# Fitting a Helical Minibinder to a Four-Helix Bundle

The site on this four-helix bundle protein from Candidatus Cloacimonadota poses a problem of mixed chemistry. Nonpolar side chains, which favor burial, lie beside acidic ones, which need water or a polar partner. A binder must cover the first kind without stranding the second. All structures and outcomes described here came from computation, and none was checked by experiment.

Target sequence: MMHTDLEVYKASMLLVKHVYELAKDFPHDELWGLTSQMKRAATSIPTNIAEGAGRKSKKELLYFLNVSLGSLSELQTQLDIAVMLDFVKDKQKLEATVNISQSVKRQLLSLIKANDKPDSTV

Starting binder, 86 residues: MRYSADMNKEEREVFVREIQRDADEAMARHNATTPDTPKTAEAKYNYKVGYAAFMLAISFVRSGDKRDVDSAIRIYEKVKRILAKL

Folding the sequences together gives this model.
Amino acid sequence: MMHTDLEVYKASMLLVKHVYELAKDFPHDELWGLTSQMKRAATSIPTNIAEGAGRKSKKELLYFLNVSLGSLSELQTQLDIAVMLDFVKDKQKLEATVNISQSVKRQLLSLIKANDKPDSTV
Amino acid sequence: MRYSADMNKEEREVFVREIQRDADEAMARHNATTPDTPKTAEAKYNYKVGYAAFMLAISFVRSGDKRDVDSAIRIYEKVKRILAKL
């Protein structure tokens, strides 16, 4: 297991924590709506990283890393929706969550790029 | 036009089509906006986010769960008001 796999997993777990903290300020009538969707998208990121890291093939690793990237994109859109709807009360929590989400994105893309290289010369 | 969490399946399908029309309009306005100033860039971005919010609302209506349908109604009405001011 590569060190970058461990680092992106740790960053994604921190992202989950920040999403849960941010969502505490959301209206209670959204508990089953946007709030639930965001928590699910957030937790899917480290879950799929861990699944991919447990695989032996680069193809399977790439599959799960791309699923994580998709979940991250979903989360980032849901954060934008939350901002548009004025659900976010603490701008410092939002900024921290966005910054971590961007760090996770950069690390996922780098890891995907590193493992999407041809193994052999064609 | 009346929106209620108690809508039956046929009423929900009508509501979905209504939201979809507004989603399509938001995307059309997004595509038509040139982001050459901070104001136009913000407007273009808000049309895209509004589109995504309308699509989320559609998914909530289609679930059939009354709490999800309630959320969809609130999201739809608020996003409509926000986009109308752009």

The binder approached the site with its second and third helices. Each mutant was built on, and compared with, the best design so far, called the reference.

## 1. V49W

Val49, on binder helix 2, lay against the target's Asp80, Ile81 and Met84. Carrying V49W, the binder was predicted to bind far more weakly than the reference. No reliable docking emerged, probably because an indole could not fit a space already filled by valine.

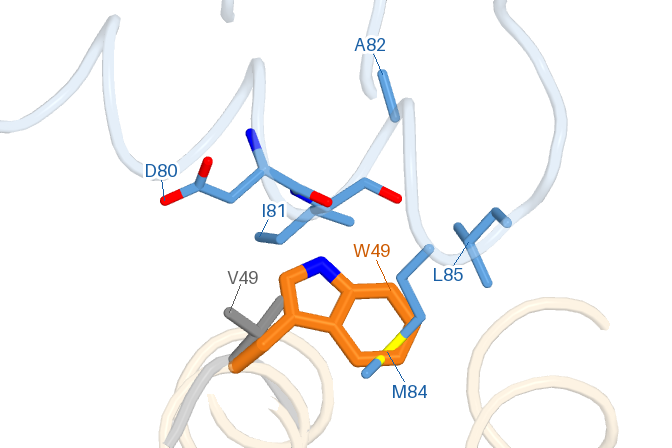
V49W overlaid on the earlier pose near Asp80, Ile81 and Met84, with the old side chain gray, the new one orange and target residues blue. Each close-up shows one of several predicted models, with close polar atoms joined by dashes; a bond that most other predictions lack is treated as absent in the text.

## 2. R74L/V79F

On binder helix 3, Arg74 formed salt bridges with the target's Asp29 and Glu30 and hydrogen-bonded to the Asp29 backbone, while Val79 touched target Met84. For R74L/V79F, the computed verdict on binding was strongly unfavorable. The complex had no dependable geometry. Lost charge pairing or crowding by the ring could each have been responsible.

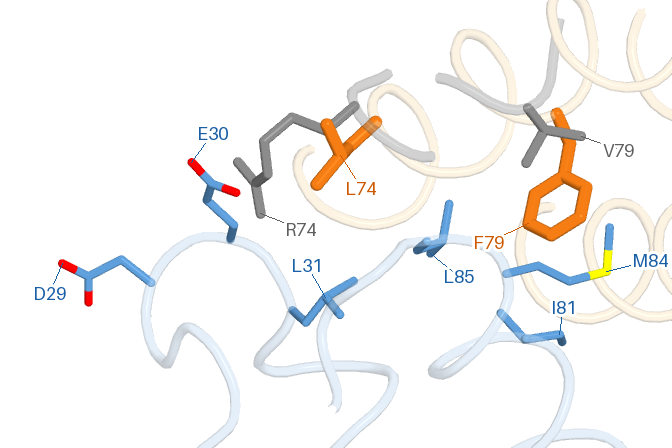
R74L/V79F with target Asp29, Glu30 and Met84.

## 3. A52I

Ala52, on binder helix 2, only grazed the target's Thr77 and Ile81. Compared with the reference, the A52I mutant showed a large loss of predicted affinity. It could not be placed with confidence, suggesting that the gap beside alanine was too narrow for a branched side chain.

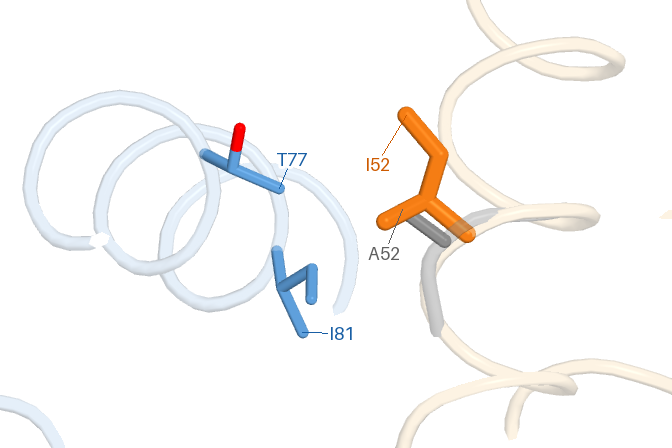
A52I with target Thr77 and Ile81.

## 4. A53E

The neighboring binder residue, Ala53, rested on the target's Ile81. With A53E, interaction with the target was expected to be strongly disfavored. The binding arrangement became uncertain. Glutamate probably brought both excess bulk and a poorly solvated charge to a nonpolar contact.

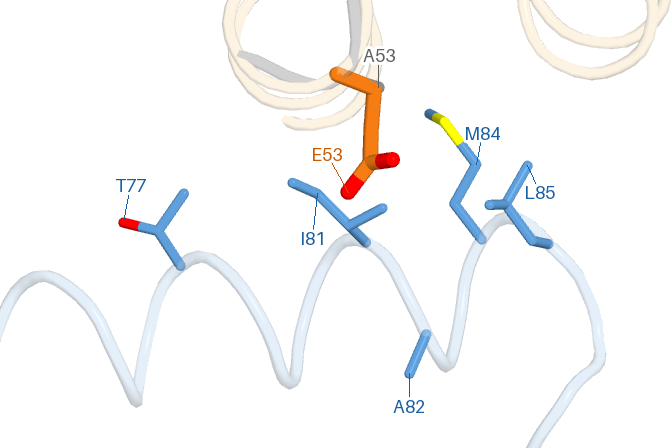
A53E overlaid on the earlier pose near target Thr77, Ile81 and Met84.

## 5. Y45W/N46Y

On binder helix 2, Tyr45 hydrogen-bonded to the target's Asp80, and Asn46 touched Met84. Carrying Y45W/N46Y, the binder was predicted to bind far more strongly, and it became the reference.

Trp45 gave up the hydrogen bond but spread across Asp80, Val83 and Met84. Tyr46 kept the Met84 contact, and the binder's Leu83 now reached that methionine too. Broader burial of nonpolar surface was the likely benefit, although this mutant could not apportion credit between the swaps.

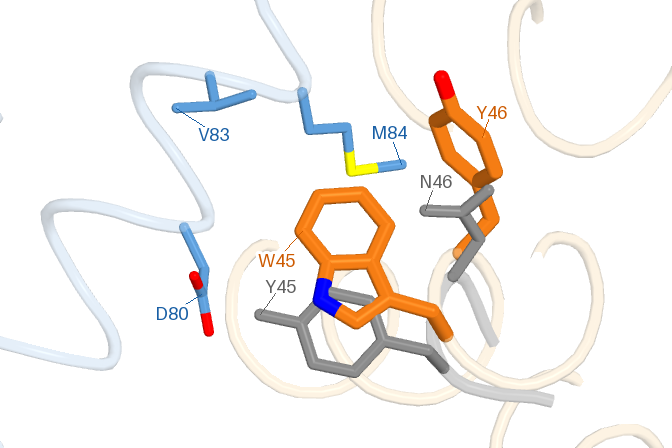
Y45W/N46Y with target Asp80, Val83 and Met84.

## 6. V79I

The binder's Val79 sat against target Met84. For V79I, the modelled verdict on binding was strongly unfavorable. Ile79 touched both Met84 and Leu85, and binder Leu56 gained contact with target Ile81, so the contacts did not explain the loss. Both mutants that enlarged position 79 had fared badly, hinting at a tight limit on size.

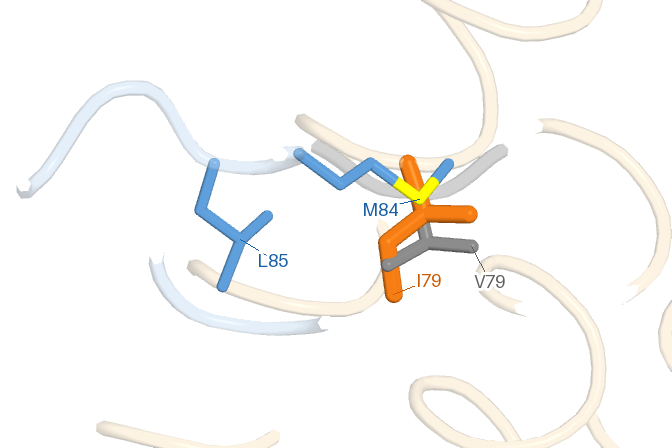
V79I with target Met84 and Leu85.

## 7. F60M/K78N

Phe60, on binder helix 2, covered the target's Gly33 and Gln37. Lys78, on helix 3, lay along target Leu85 and hydrogen-bonded to its backbone. Relative to the reference, F60M/K78N showed a loss of predicted affinity. Met60 retained only Gly33, and the shorter Asn78 scarcely reached Leu85. Either reduction, or both together, might have mattered.

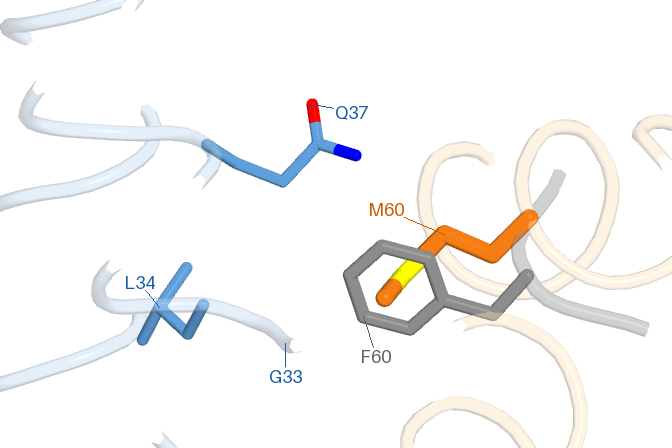
F60M with target Gly33, Leu34 and Gln37.

## 8. R67L

Arg67, on binder helix 3, leaned on Trp32 in a target loop. With R67L, the interaction was expected to be disfavored. Leucine still touched Trp32, but it lacked arginine's flat, charged guanidinium group. That group can pair well with an indole and may have suited this acidic neighborhood better.

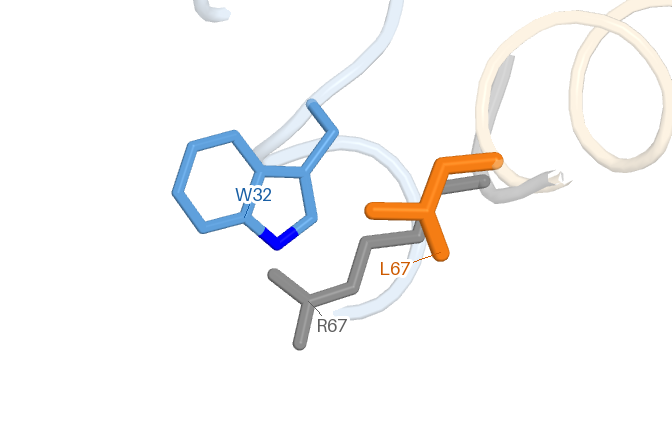
R67L with target Trp32.

## 9. L83Q

Leu83, on binder helix 3, had met target Met84 since the aromatic swaps were adopted. Carrying L83Q, the binder was predicted to be weaker than the reference. Gln83 made no lasting contact with the target. Its amide probably preferred water, leaving the methionine less well covered.

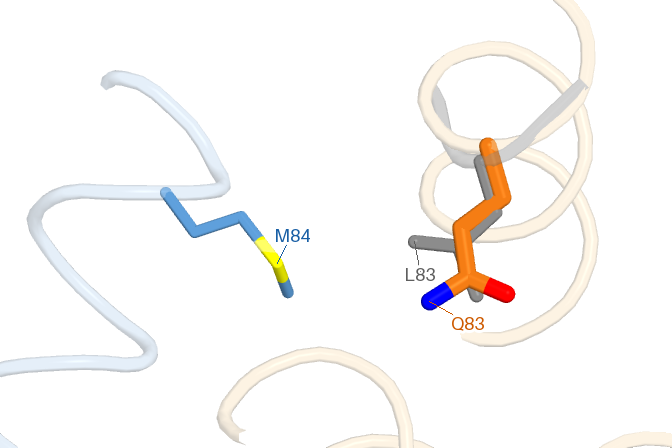
L83Q with target Met84.

## 10. S59K

Ser59, on binder helix 2, had no persistent contact with the target. For S59K, the computed verdict on binding was favorable, and this mutant became the reference. Lys59 hydrogen-bonded to the target's Gln37, although it also approached the like-charged Arg40. The longer reach apparently supplied a polar contact worth more than any repulsion.

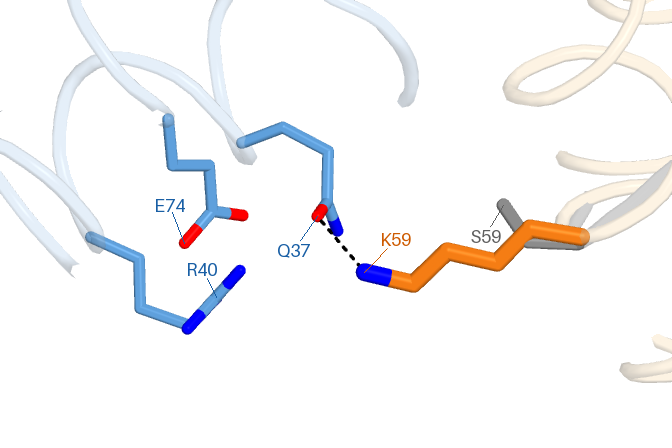
S59K with target Gln37, Arg40 and Glu74.

## 11. I82V

Ile82, on binder helix 3, was another neighbor of target Met84. Compared with the reference, I82V showed essentially no change in predicted affinity, and the swap was not kept. Val82 still touched Met84, so the extra methyl group seemed dispensable. Elsewhere, binder Lys78 lost its hold on target Leu85 while Lys59 gained a salt bridge to target Glu74, changes that may have offset each other.

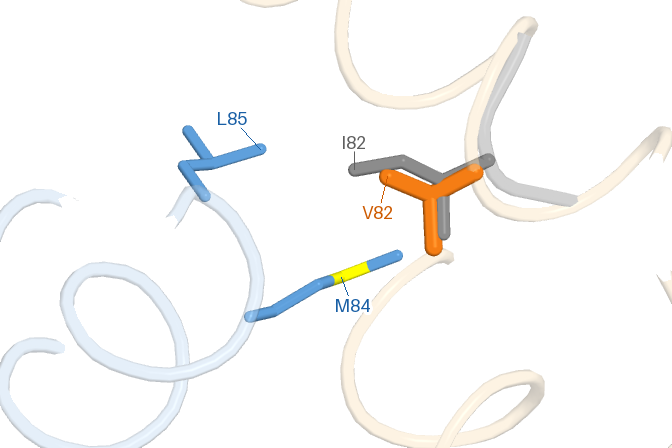
I82V with target Met84 and Leu85.

## 12. K59P

The binder's Lys59 donated a hydrogen bond to target Gln37 and lay near Arg40. With K59P, the interaction was expected to be strongly disfavored. Pro59 made no sustained target contact. Serine had made none either, so the severity suggested an additional cost: proline lacks a backbone NH and may have distorted helix 2.

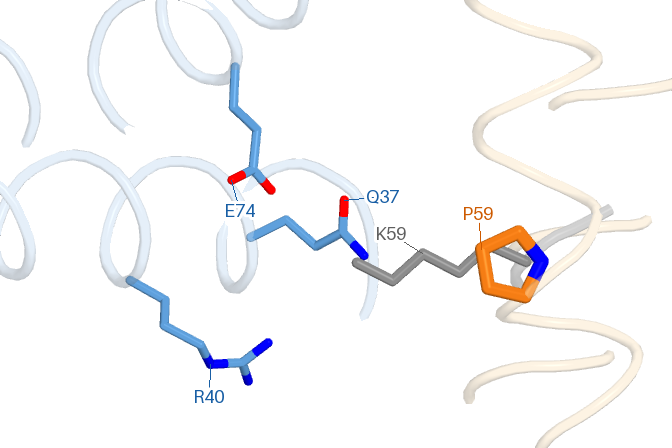
K59P with target Gln37, Arg40 and Glu74.

## 13. D6G/F60L

Asp6, in a binder loop, made no regular target contact, whereas Phe60 lay over the target's Gly33 and Gln37. Carrying D6G/F60L, the binder was predicted to bind about as well as the reference, which was retained.

Gly6 stayed out of contact, and Leu60 touched only Gly33. Meanwhile, binder Leu56 met target Leu34 and Lys59 paired with target Glu74, perhaps in compensation. A ring at position 60 thus seemed optional in this setting.

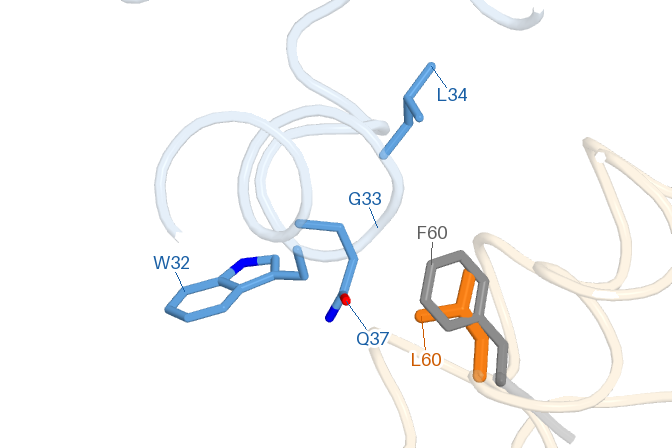
F60L with target Trp32, Gly33, Leu34 and Gln37.

## 14. V49W/A52F

On binder helix 2, Val49 nestled against the target's Asp80, Ile81 and Met84, and Ala52 brushed Thr77 and Ile81. For V49W/A52F, the modelled verdict on binding was strongly unfavorable. No trustworthy complex emerged. Enlarging either position alone had done the same in the starting design, consistent with a close approach that left no room for rings.

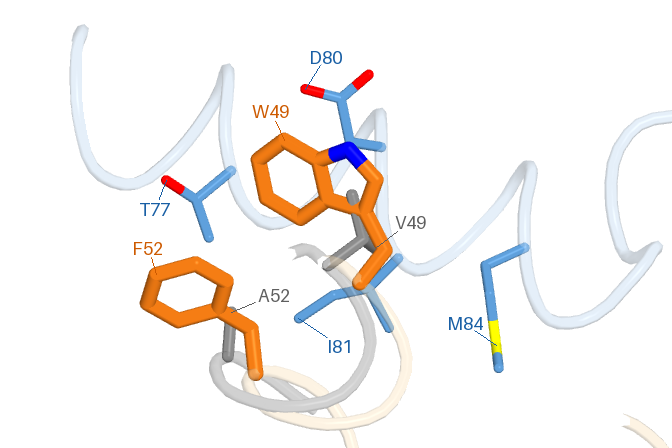
V49W/A52F with target Thr77, Asp80, Ile81 and Met84.

## 15. W45F

The binder's Trp45 spanned the target's Asp80, Val83 and Met84. Relative to the reference, W45F showed a loss of predicted affinity. Phe45 reached only Asp80, as tyrosine had. This single swap suggested that the larger indole contributed in its own right, by extending over the two nonpolar residues.

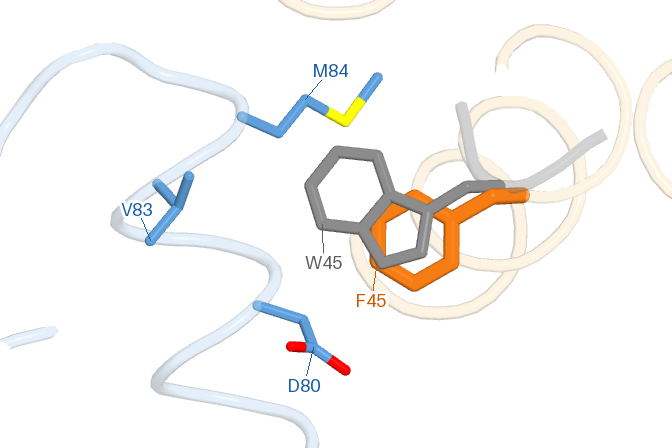
W45F with target Asp80, Val83 and Met84.

## 16. D68E

Asp68, on binder helix 3, made only glancing contact with target Trp32. With D68E, the interaction was expected to be favored, and the swap was kept. Glu68 lightly touched both Trp32 and Gln37, too little to explain the gain clearly. Glutamate's greater helix propensity may have helped.

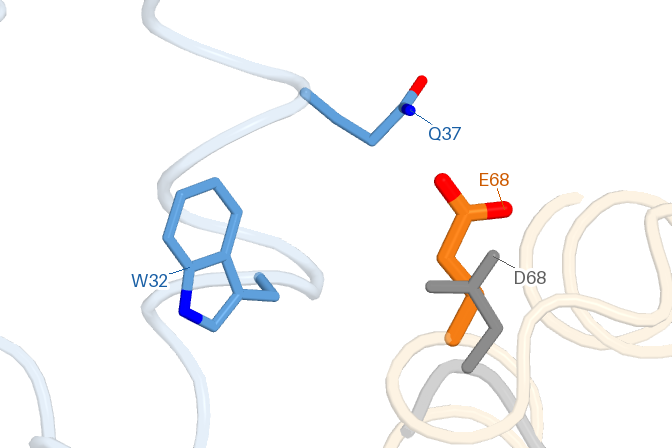
D68E with target Trp32 and Gln37.

## What the target asks of a binder

The best design overall carried Y45W/N46Y/S59K/D68E. It had a confidently modelled interface and was predicted to bind far better than the starting binder.

Final sequence: MRYSADMNKEEREVFVREIQRDADEAMARHNATTPDTPKTAEAKWYYKVGYAAFMLAIKFVRSGDKREVDSAIRIYEKVKRILAKL

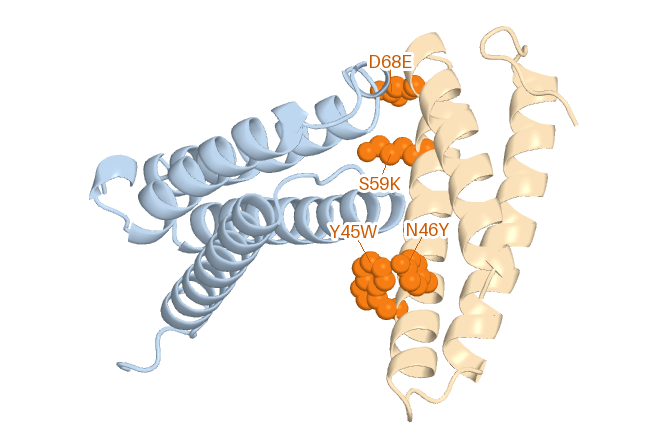
The final complex, with the target pale blue, the binder pale orange and side chains that differ from the start as orange spheres.

The predictions favored thorough nonpolar coverage of the target's Ile81, Val83, Met84 and Leu85. Met84 was the hub, surrounded by binder Trp45, Tyr46, Val49, Val79, Ile82 and Leu83, while Ala53 and Leu56 covered Ile81 and Ile75 met Leu85. Position 45 did best with tryptophan, adopted together with Tyr46. Position 83 preferred leucine to glutamine, and position 82 accepted valine. Positions 49, 52, 53 and 79 favored their small original side chains.

Around this patch, the predictions favored long polar side chains on the binder: Lys59 for the target's Gln37 and Glu74, Arg67 against Trp32, and glutamate at position 68. Binder Arg74 paired with Asp29 and Glu30, Ser71 hydrogen-bonded to Glu30, and Lys78 held the Leu85 backbone, although their separate contributions were not established. Position 60 covered target Gly33 with phenylalanine and appeared to tolerate leucine.

The features to avoid, by these predictions, were added bulk where the helices already fitted closely, charged or polar groups against Ile81 and Met84, and proline within helix 2.